The site on the Sphingomonadales transcriptional coactivator p15 (PC4) C-terminal domain-containing protein posed a problem of mixed chemistry. Its strands and loops placed aromatic rings beside basic side chains and exposed backbone, so an antibody Fv had to bury nonpolar surface while satisfying nearby charges and hydrogen-bonding groups.

Target sequence: MSGLPGFTDAPVWELARFDGRLIAGEREFRGKRFFELRLWAGEHGDKPTQKGVTLPTEQVRALADALQSYADRRDAIAPNVPA

Starting Fv: VH: EVQLVESGGGLVQPGGSLRLSCAASGFTISDYDMNWVRQAPGKGLEWVGEIRVTDDGDTTHYAESVKGRFTISRDDSKNSLYLQMNSLKTEDTAVYYCARLIIEIGADGLVLHGMDPWGQGTTVTVSS VL: DIVMTQTPLSLSVTPGQPASISCKSSQSLNKGLPYIGFNWVLQKPGQSPQRLIYEASKRASGVPDRFSGSGSGTDFTLKISRVEAEDVGVYYCMQFQDLITFGQGTKLEIK

Structure prediction before any mutation:
């Protein structure tokens, strides 16, 4: 049984880094939900660091749409580098 | 001006009931977790209970010493918090304060401000 | 419940001298979270309680900089660098990581 403290569901995205795990997901404190992108570290990768940002959950859709737009434009202008 | 004003205290016999009110001004009471805290004569502060605003609706929680006897409610149209006290005991004698708890979603994470403001208190005396 | 234990319960200080109050919690207050639901609260004689310090170390608006808080985990300290007559009252620590509990209070007097 595993799960990071304070997440309301499994994190939606993670990026491994030399200094830990950059994790995006919805978190909760005293029944209040917020979306967070934060670096996690520690011996078991279970300690949130001070490096992170949050936004209210109702703002997540706007950010997701903006990121989707960016990615679509990037793919169209700068095609993938051949393997 | 942000303010909380308690009322409804008085003298009541053991086994009796009393309803306290807390009127909020300068902020919308339904945006915040609200608390009752009491102080017996010559004693320290004791948390009584809360009404917590959650994304899935309000929840209430109580100290074990009052659970089952006290009920916290809120009337949004009057911007007021209530404490219904039943089956009162002499050990419930105290000054009762209401207090707003502030949890803010800031840019770098949560800001846990805590209890601010506190009301001026209303005195409940449970005596034969 | 998380028990908050203050020491000392009473403190008598000469004006201008420092004061230090300790608060220990029965469980870590930042276990698994970077957020500390912890206040220092002052109740001056005849007045309602008022918040002094939030998140263990941050001064509330209007609180003089002679007040400082520190600590994490289970051990928290409030310091007054130079006690003044207006600082008399009872100091409480409190936590609100989930439910809420207060310490017993520390009465500060001027001698």
């Amino acid at each position: 049984m595993s799960g990071l403290p304070g997440f309301t569901d499994a994190p939606v995205w993670e990026l491994a880094r030399f200094d830990g795990r950059l994790i995006a997901g919805e978190r909760e404190f005293r029944g209040k939900r917020f979306f967070e992108l934060r670096l996690w570290a520690g011996e078991h990768g279970d300690k949130p660091t001070q490096k992170g940002v949050t936004l209210p959950t109702e703002q997540v859709r706007a950010l997701a749409d903006a990121l989707q737009s960016y990615a679509d434009r990037r793919d169209a202008i700068a095609p993938n580098v051949p393997a | 001006e942000v303010q909380l004003v308690e009322s409804g205290g008085g003298l009541v016999q053991p086994g009796g009931s009393l309803r306290l009110s807390c009127a909020a001004s300068g902020f919308t009471i339904s945006d915040y977790d609200m608390n009752w805290v009491r102080q017996a004569p010559g004693k320290g502060l004791e948390w009584v209970g809360e009404i917590r605003v959650t994304d899935d609706g309000d929840t209430t929680h109580y100290a074990e010493s009052v659970k089952g006897r006290f009920t916290i409610s809120r009337d949004d149209s009057k911007n007021s918090l209530y404490l219904q006290m039943n089956s009162l005991k002499t050990e419930d004698t105290a000054v009762y304060y209401c207090a707003r708890l502030i949890i803010e979603i800031g840019a770098d994470g949560l800001v846990l401000h805590g209890m601010d403001p506190w009301g001026q208190g209303t005195t409940v005396t449970v005596s034969s | 419940d998380i028990v908050m234990t203050q020491t000392p319960l009473s403190l008598s200080v000469t004006p201008g001298q420092p004061a230090s109050i300790s608060c220990k919690s029965s469980q870590s207050l930042n276990k698994g979270l970077p957020y500390i639901g912890f206040n220092w609260v002052l109740q001056k004689p005849g007045q309602s309680p008022q918040r002094l310090i939030y998140e263990a170390s941050k001064r509330a608006s209007g609180v003089p900089d002679r007040f400082s808080g520190s600590g994490s985990g289970t051990d928290f300290t409030l310091k007054i660098s130079r006690v003044e007559a207006e600082d008399v009252g009872v100091y409480y620590c409190m936590q609100f990581q989930d439910l809420i509990t207060f310490g017993q209070g520390t009465k500060l007097e001027i001698k």

All complex structures and binding outcomes were computed rather than measured. Numbering is sequential along each chain; binder residues are marked VH or VL, and unmarked residues belong to the target.

## VH Gly109Arg and VL Gln97Leu

In the presence of VH Gly109Arg and VL Gln97Leu, predicted binding appeared unaffected, and neither mutation was kept. VH residue 109 lost its backbone hydrogen bond to target Thr54, while VL residue 97 still only grazed Phe29 and Arg30. Hydrogen bonds to Glu36 and Arg38 also disappeared, perhaps offset by new CDR-L1 packing against Thr49 and Gln50.

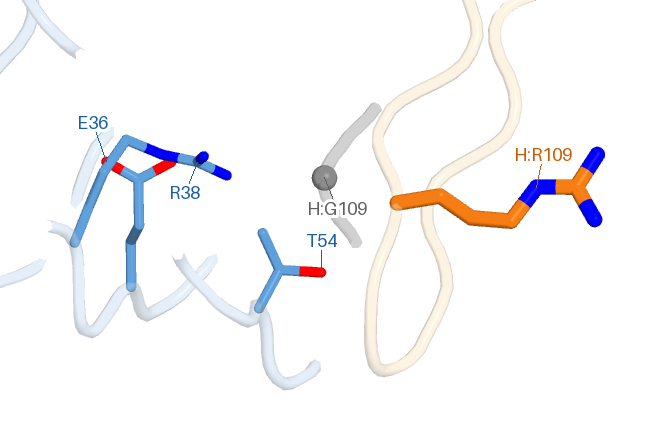
VH Gly109Arg is shown with the old residue in gray, the new in orange, and target Glu36, Arg38 and Thr54 in blue. Only one of the repeated predictions is pictured each time, with dashes for its possible hydrogen bonds; only those that persist from model to model count as bonds in the text.

## VH Asp55Asn

The predicted binding outcome for VH Asp55Asn was a gain, making this variant the running best. In CDR-H2, both residues hydrogen-bonded to the backbone of Gly31 and Arg33 and packed against Arg33, so the contacts did not explain the difference. A neutral amide may have been less costly to bury against backbone than a carboxylate.

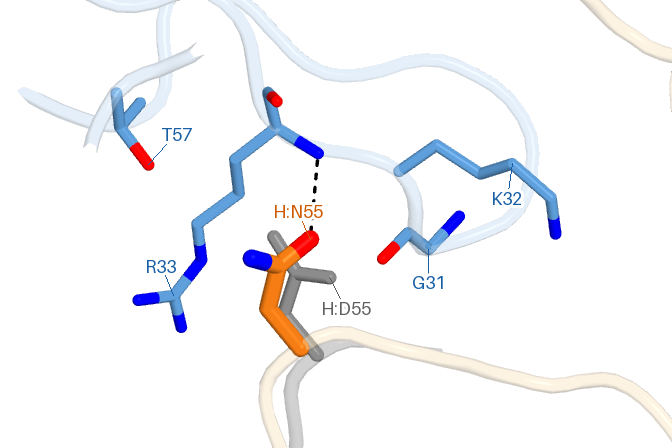
VH Asp55Asn is shown with target Gly31, Lys32, Arg33 and Thr57.

## VH Asn55Ser

VH Asn55Ser was a loss for modelled binding and was set aside. Serine held none of asparagine's contacts steadily, and other VH residues lost interactions with Gly31 and Lys32, including a salt bridge. The shorter side chain probably failed to anchor CDR-H2 against this turn.

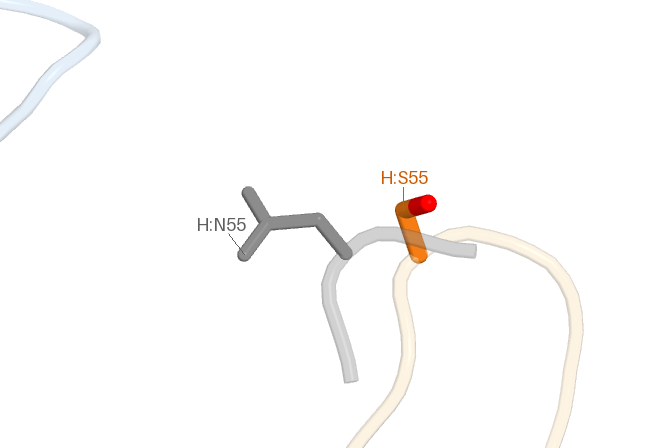
VH Asn55Ser is shown with the previous binder superimposed on the new pose.

## VH Ile105Leu and VH Asp108Thr

With VH Ile105Leu and VH Asp108Thr, predicted binding appeared enhanced, and both were carried forward. Leucine retained packing against Phe34, Leu55 and Pro56 and added target Thr54, to which VH Ala107 gained a hydrogen bond. VH residue 108 kept its backbone bond to Arg38. CDR-H3 may have fitted the strand more closely, although neither mutation could be credited alone.

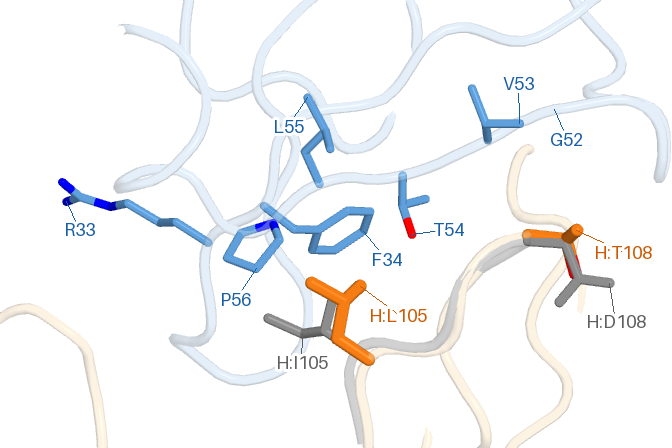
VH Ile105Leu and VH Asp108Thr are shown with target Arg33, Phe34 and Gly52 through Pro56.

## VH Thr54Ser

Against the running best, the computed outcome for VH Thr54Ser was a wash, and threonine stayed. Both residues rested against Gly31, suggesting that the methyl group contributed little. VH Ala107 lost its additional bond to target Thr54 without evident cost.

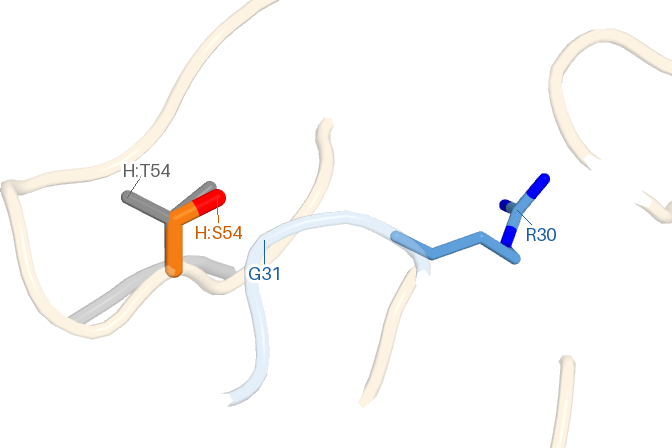
VH Thr54Ser is shown with target Arg30 and Gly31.

## VL Tyr35Asn

VL Tyr35Asn was a gain for predicted binding and entered the running best. Tyrosine had packed against Phe34 and hydrogen-bonded to Glu36; asparagine instead bonded to Gln50, against which VL Pro34 now packed. Removing the bulky ring may have let CDR-L1 settle against this target loop.

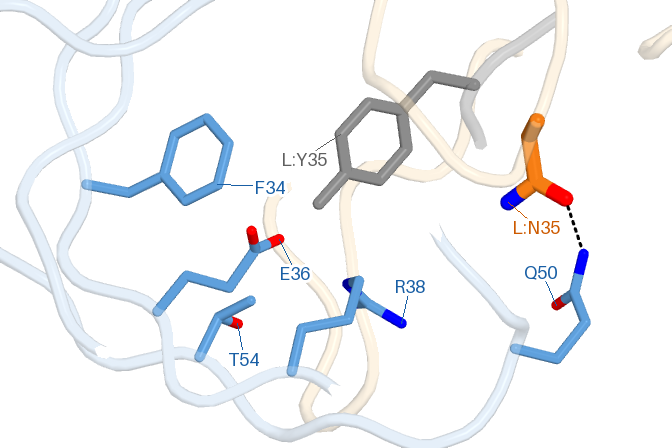
VL Tyr35Asn is shown with target Phe34, Glu36, Arg38 and Gln50.

## VH Asn55Thr and VL Asn35Phe

In the presence of VH Asn55Thr and VL Asn35Phe, modelled binding appeared greatly diminished, and both asparagines were retained. Threonine lost the bonds to Gly31 and Arg33, phenylalanine could not hydrogen-bond to Gln50 through its ring, and VL Pro34 lost contacts with Arg38 and Gln50. Disturbing two loops at once plausibly explained the size of the loss, but their shares were not separable.

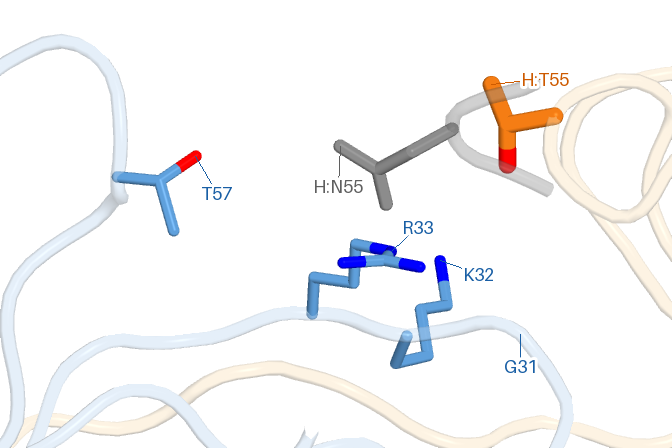
VH Asn55Thr is shown with target Gly31, Lys32, Arg33 and Thr57.

## VH Asp33Tyr

The predicted outcome for VH Asp33Tyr, relative to the running best, was a loss, so aspartate remained. Its salt bridges from CDR-H1 to Arg30 and Lys32 gave way to packing and a hydrogen bond to the Arg30 backbone, and VH Val53 lost its bond to Lys32. A neutral ring apparently could not replace a carboxylate shared between two cations.

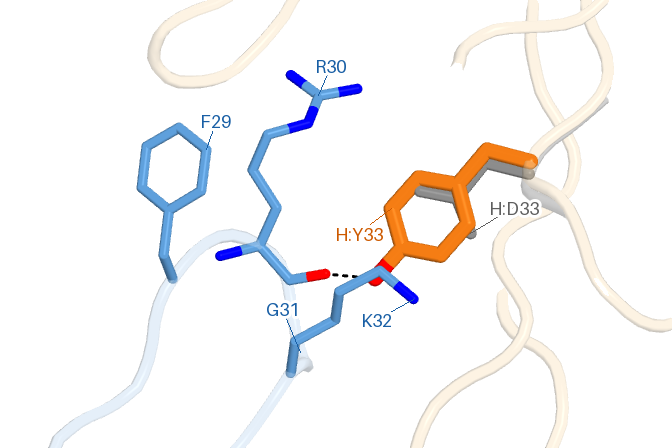
VH Asp33Tyr is shown with target Phe29 through Lys32.

## VH Thr54Ser with VL Asn35 present

VH Thr54Ser, repeated on the newer running best, was binding-neutral in the prediction and was not kept. Packing against Gly31 persisted, again implying a dispensable methyl group. The bond from VL Asn35 to Gln50 disappeared without apparent penalty.

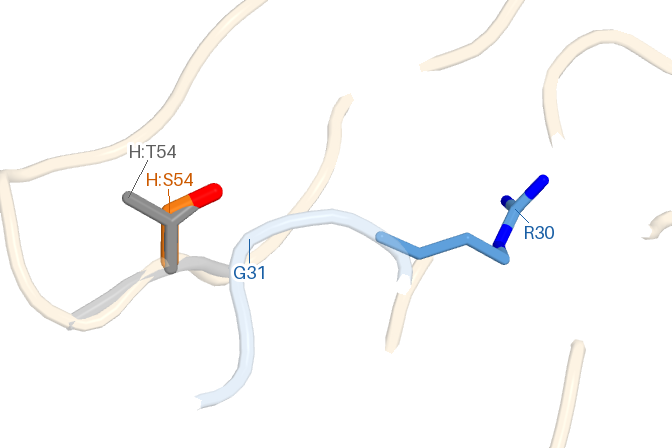
VH Thr54Ser is shown beside target Arg30 and Gly31.

## VL Asn35Thr

With VL Asn35Thr, computed binding appeared unaffected, and asparagine stayed. Threonine lost the Gln50 hydrogen bond and made no persistent target contact. The earlier gain at this position therefore probably owed more to removing tyrosine than to forming that bond.

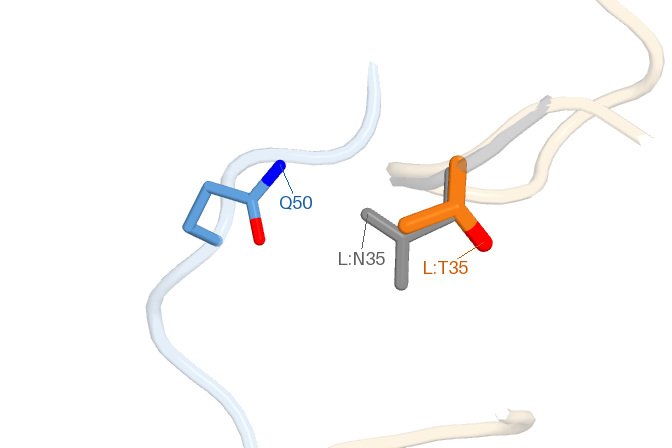
VL Asn35Thr is shown with target Gln50.

## VL Pro34Tyr and VL Phe96Tyr

The modelled outcome for VL Pro34Tyr with VL Phe96Tyr was a loss, and the pair was dropped. VL Tyr34 packed against Thr49 and Gln50 but lacked proline's Arg38 contact and backbone bond to Gln50, which also lost its bond to VL Asn35. VL Tyr96 gained a backbone bond to Arg30. Proline's rigidity may have shaped CDR-L1, though this variant did not isolate it.

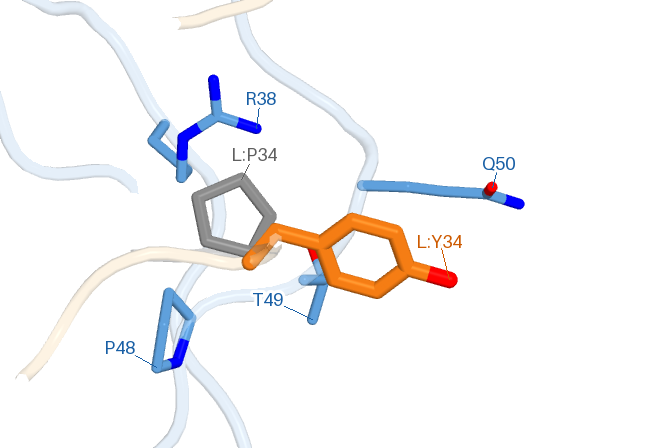
VL Pro34Tyr is shown with target Arg38, Pro48, Thr49 and Gln50.

## VL Gly32Tyr and VL Phe96Lys

VL Gly32Tyr with VL Phe96Lys was a large loss for predicted binding and was discarded. The glycine backbone had bonded to Arg27, while the phenylalanine had only brushed Phe29 and Arg30. The variant could not be placed reliably on the target, so its contacts were unknown. Crowding in CDR-L1 and repulsion between lysine and Arg30 were both possible causes.

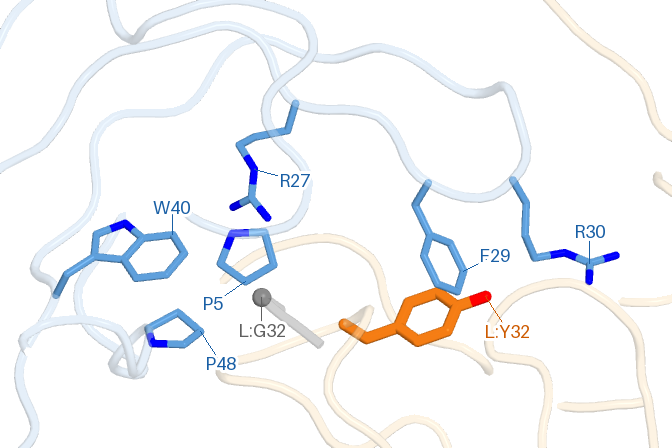
VL Gly32Tyr is superimposed on the earlier pose, with target residues including Arg27, Phe29, Trp40 and Pro48.

## VH Ala107Ile

In the presence of VH Ala107Ile, predicted binding appeared unchanged, and alanine was retained. Backbone pairing with target Thr54 survived, joined by another backbone bond to it and by packing elsewhere against Arg30 and Pro48. This position seemed to act through its main chain, leaving room for a larger side chain.

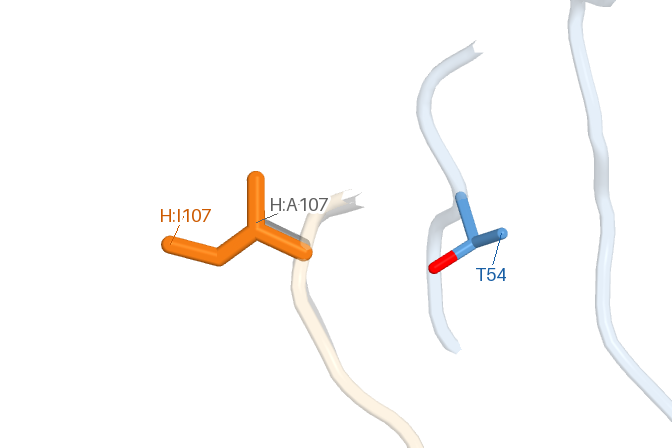
VH Ala107Ile is shown with target Thr54.

## VH Arg52Lys and VH Asn55His

Compared with the running best, the computed outcome for VH Arg52Lys with VH Asn55His was a loss, and neither was adopted. Lysine still packed against Arg30 without the close approach of like charges, and histidine hydrogen-bonded to Gly31 and Arg33. However, VH Asp56 lost its salt bridge to Arg33, and VL Asp98 its backbone bond to Arg30. These losses may have outweighed the new contacts, with neither mutation clearly responsible.

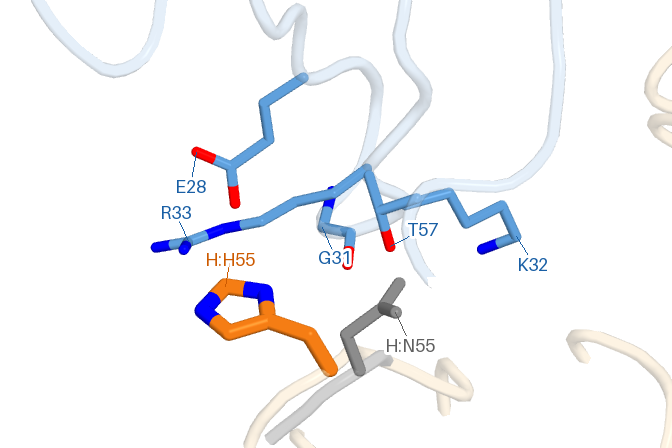
VH Asn55His is shown with target Glu28, Gly31, Lys32 and Arg33.

## VH Leu110Pro

VH Leu110Pro was a loss for modelled binding, so leucine stayed. It had packed against both Phe29 and Phe34, whereas proline reached only Phe34. Proline probably covered less aromatic surface and may also have constrained CDR-H3 unfavorably.

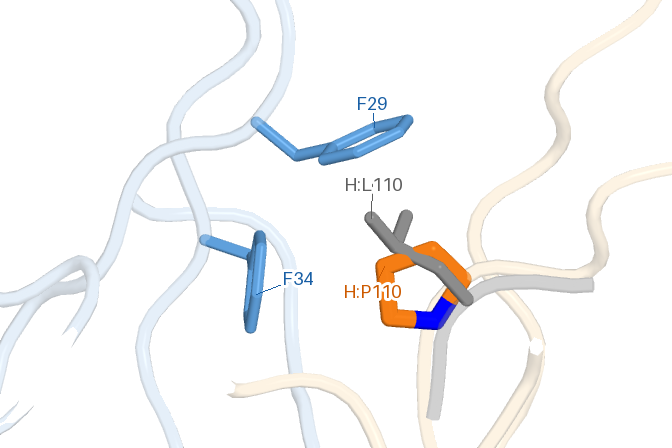
VH Leu110Pro is shown with target Phe29 and Phe34.

## VH Leu105Phe and VH Thr108Ile

With VH Leu105Phe and VH Thr108Ile, predicted binding appeared diminished, and neither was kept. Phenylalanine still met Phe34 but exchanged target Thr54 and Pro56 for Lys32. Isoleucine preserved the backbone bond to Arg38, although VL Pro34 no longer packed there. The larger ring may have fitted poorly, but its effect was not tested alone.

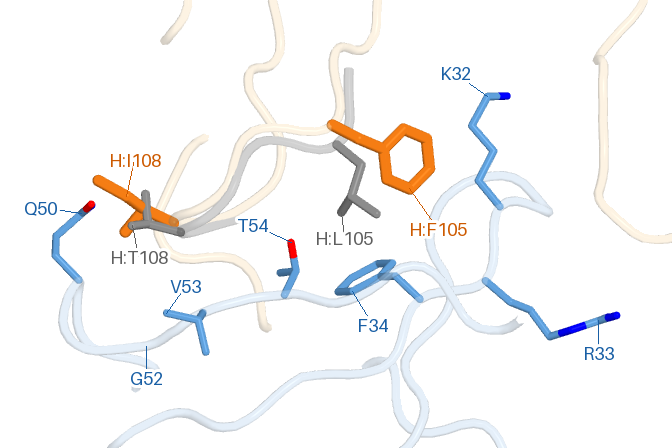
VH Leu105Phe and VH Thr108Ile are shown with target residues including Lys32, Phe34, Gln50 and Thr54.

## The final design and the target's preferences

The best design combined VH Asp55Asn, VH Ile105Leu, VH Asp108Thr and VL Tyr35Asn. It ranked far above the start in predicted binding, with a confidently modelled interface.

Final Fv: VH: EVQLVESGGGLVQPGGSLRLSCAASGFTISDYDMNWVRQAPGKGLEWVGEIRVTNDGDTTHYAESVKGRFTISRDDSKNSLYLQMNSLKTEDTAVYYCARLIIELGATGLVLHGMDPWGQGTTVTVSS VL: DIVMTQTPLSLSVTPGQPASISCKSSQSLNKGLPNIGFNWVLQKPGQSPQRLIYEASKRASGVPDRFSGSGSGTDFTLKISRVEAEDVGVYYCMQFQDLITFGQGTKLEIK

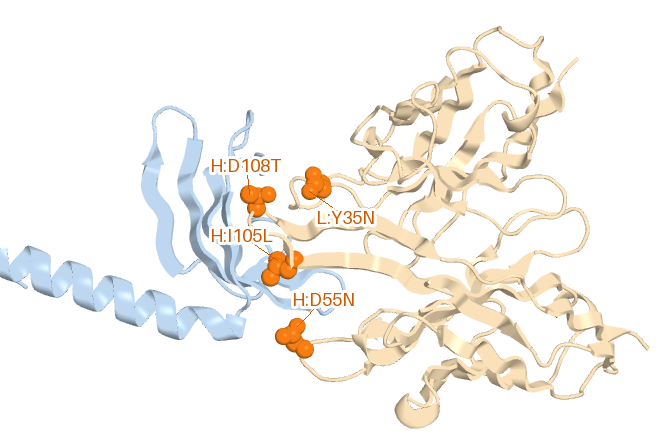
The final complex is shown with the target pale blue, the binder pale orange and the side chains that differ from the start as orange spheres.

Around the target's basic stretch from Arg30 to Arg33, the predictions favored an acid at VH position 33 and asparagine at VH position 55. VH Glu50 and VH Asp56 supplied further salt bridges but were never varied. Over Phe29 and Phe34 they favored aliphatic side chains, notably VH Leu110 and VH Leu105, the latter introduced together with VH Thr108. The backbone of VH residues 106 to 108 engaged target Thr54 and Arg38. In CDR-L1, the favored arrangement was compact: VL Gly32, VL Pro34 and a small polar residue at VL position 35.

The predictions argued against tyrosine at VH position 33 or VL position 35, serine at VH position 55 and proline at VH position 110. On the weaker evidence of paired mutations, they also disfavored threonine or histidine at VH position 55, lysine at VL position 96, and added aromatic bulk in CDR-L1 or at VH position 105.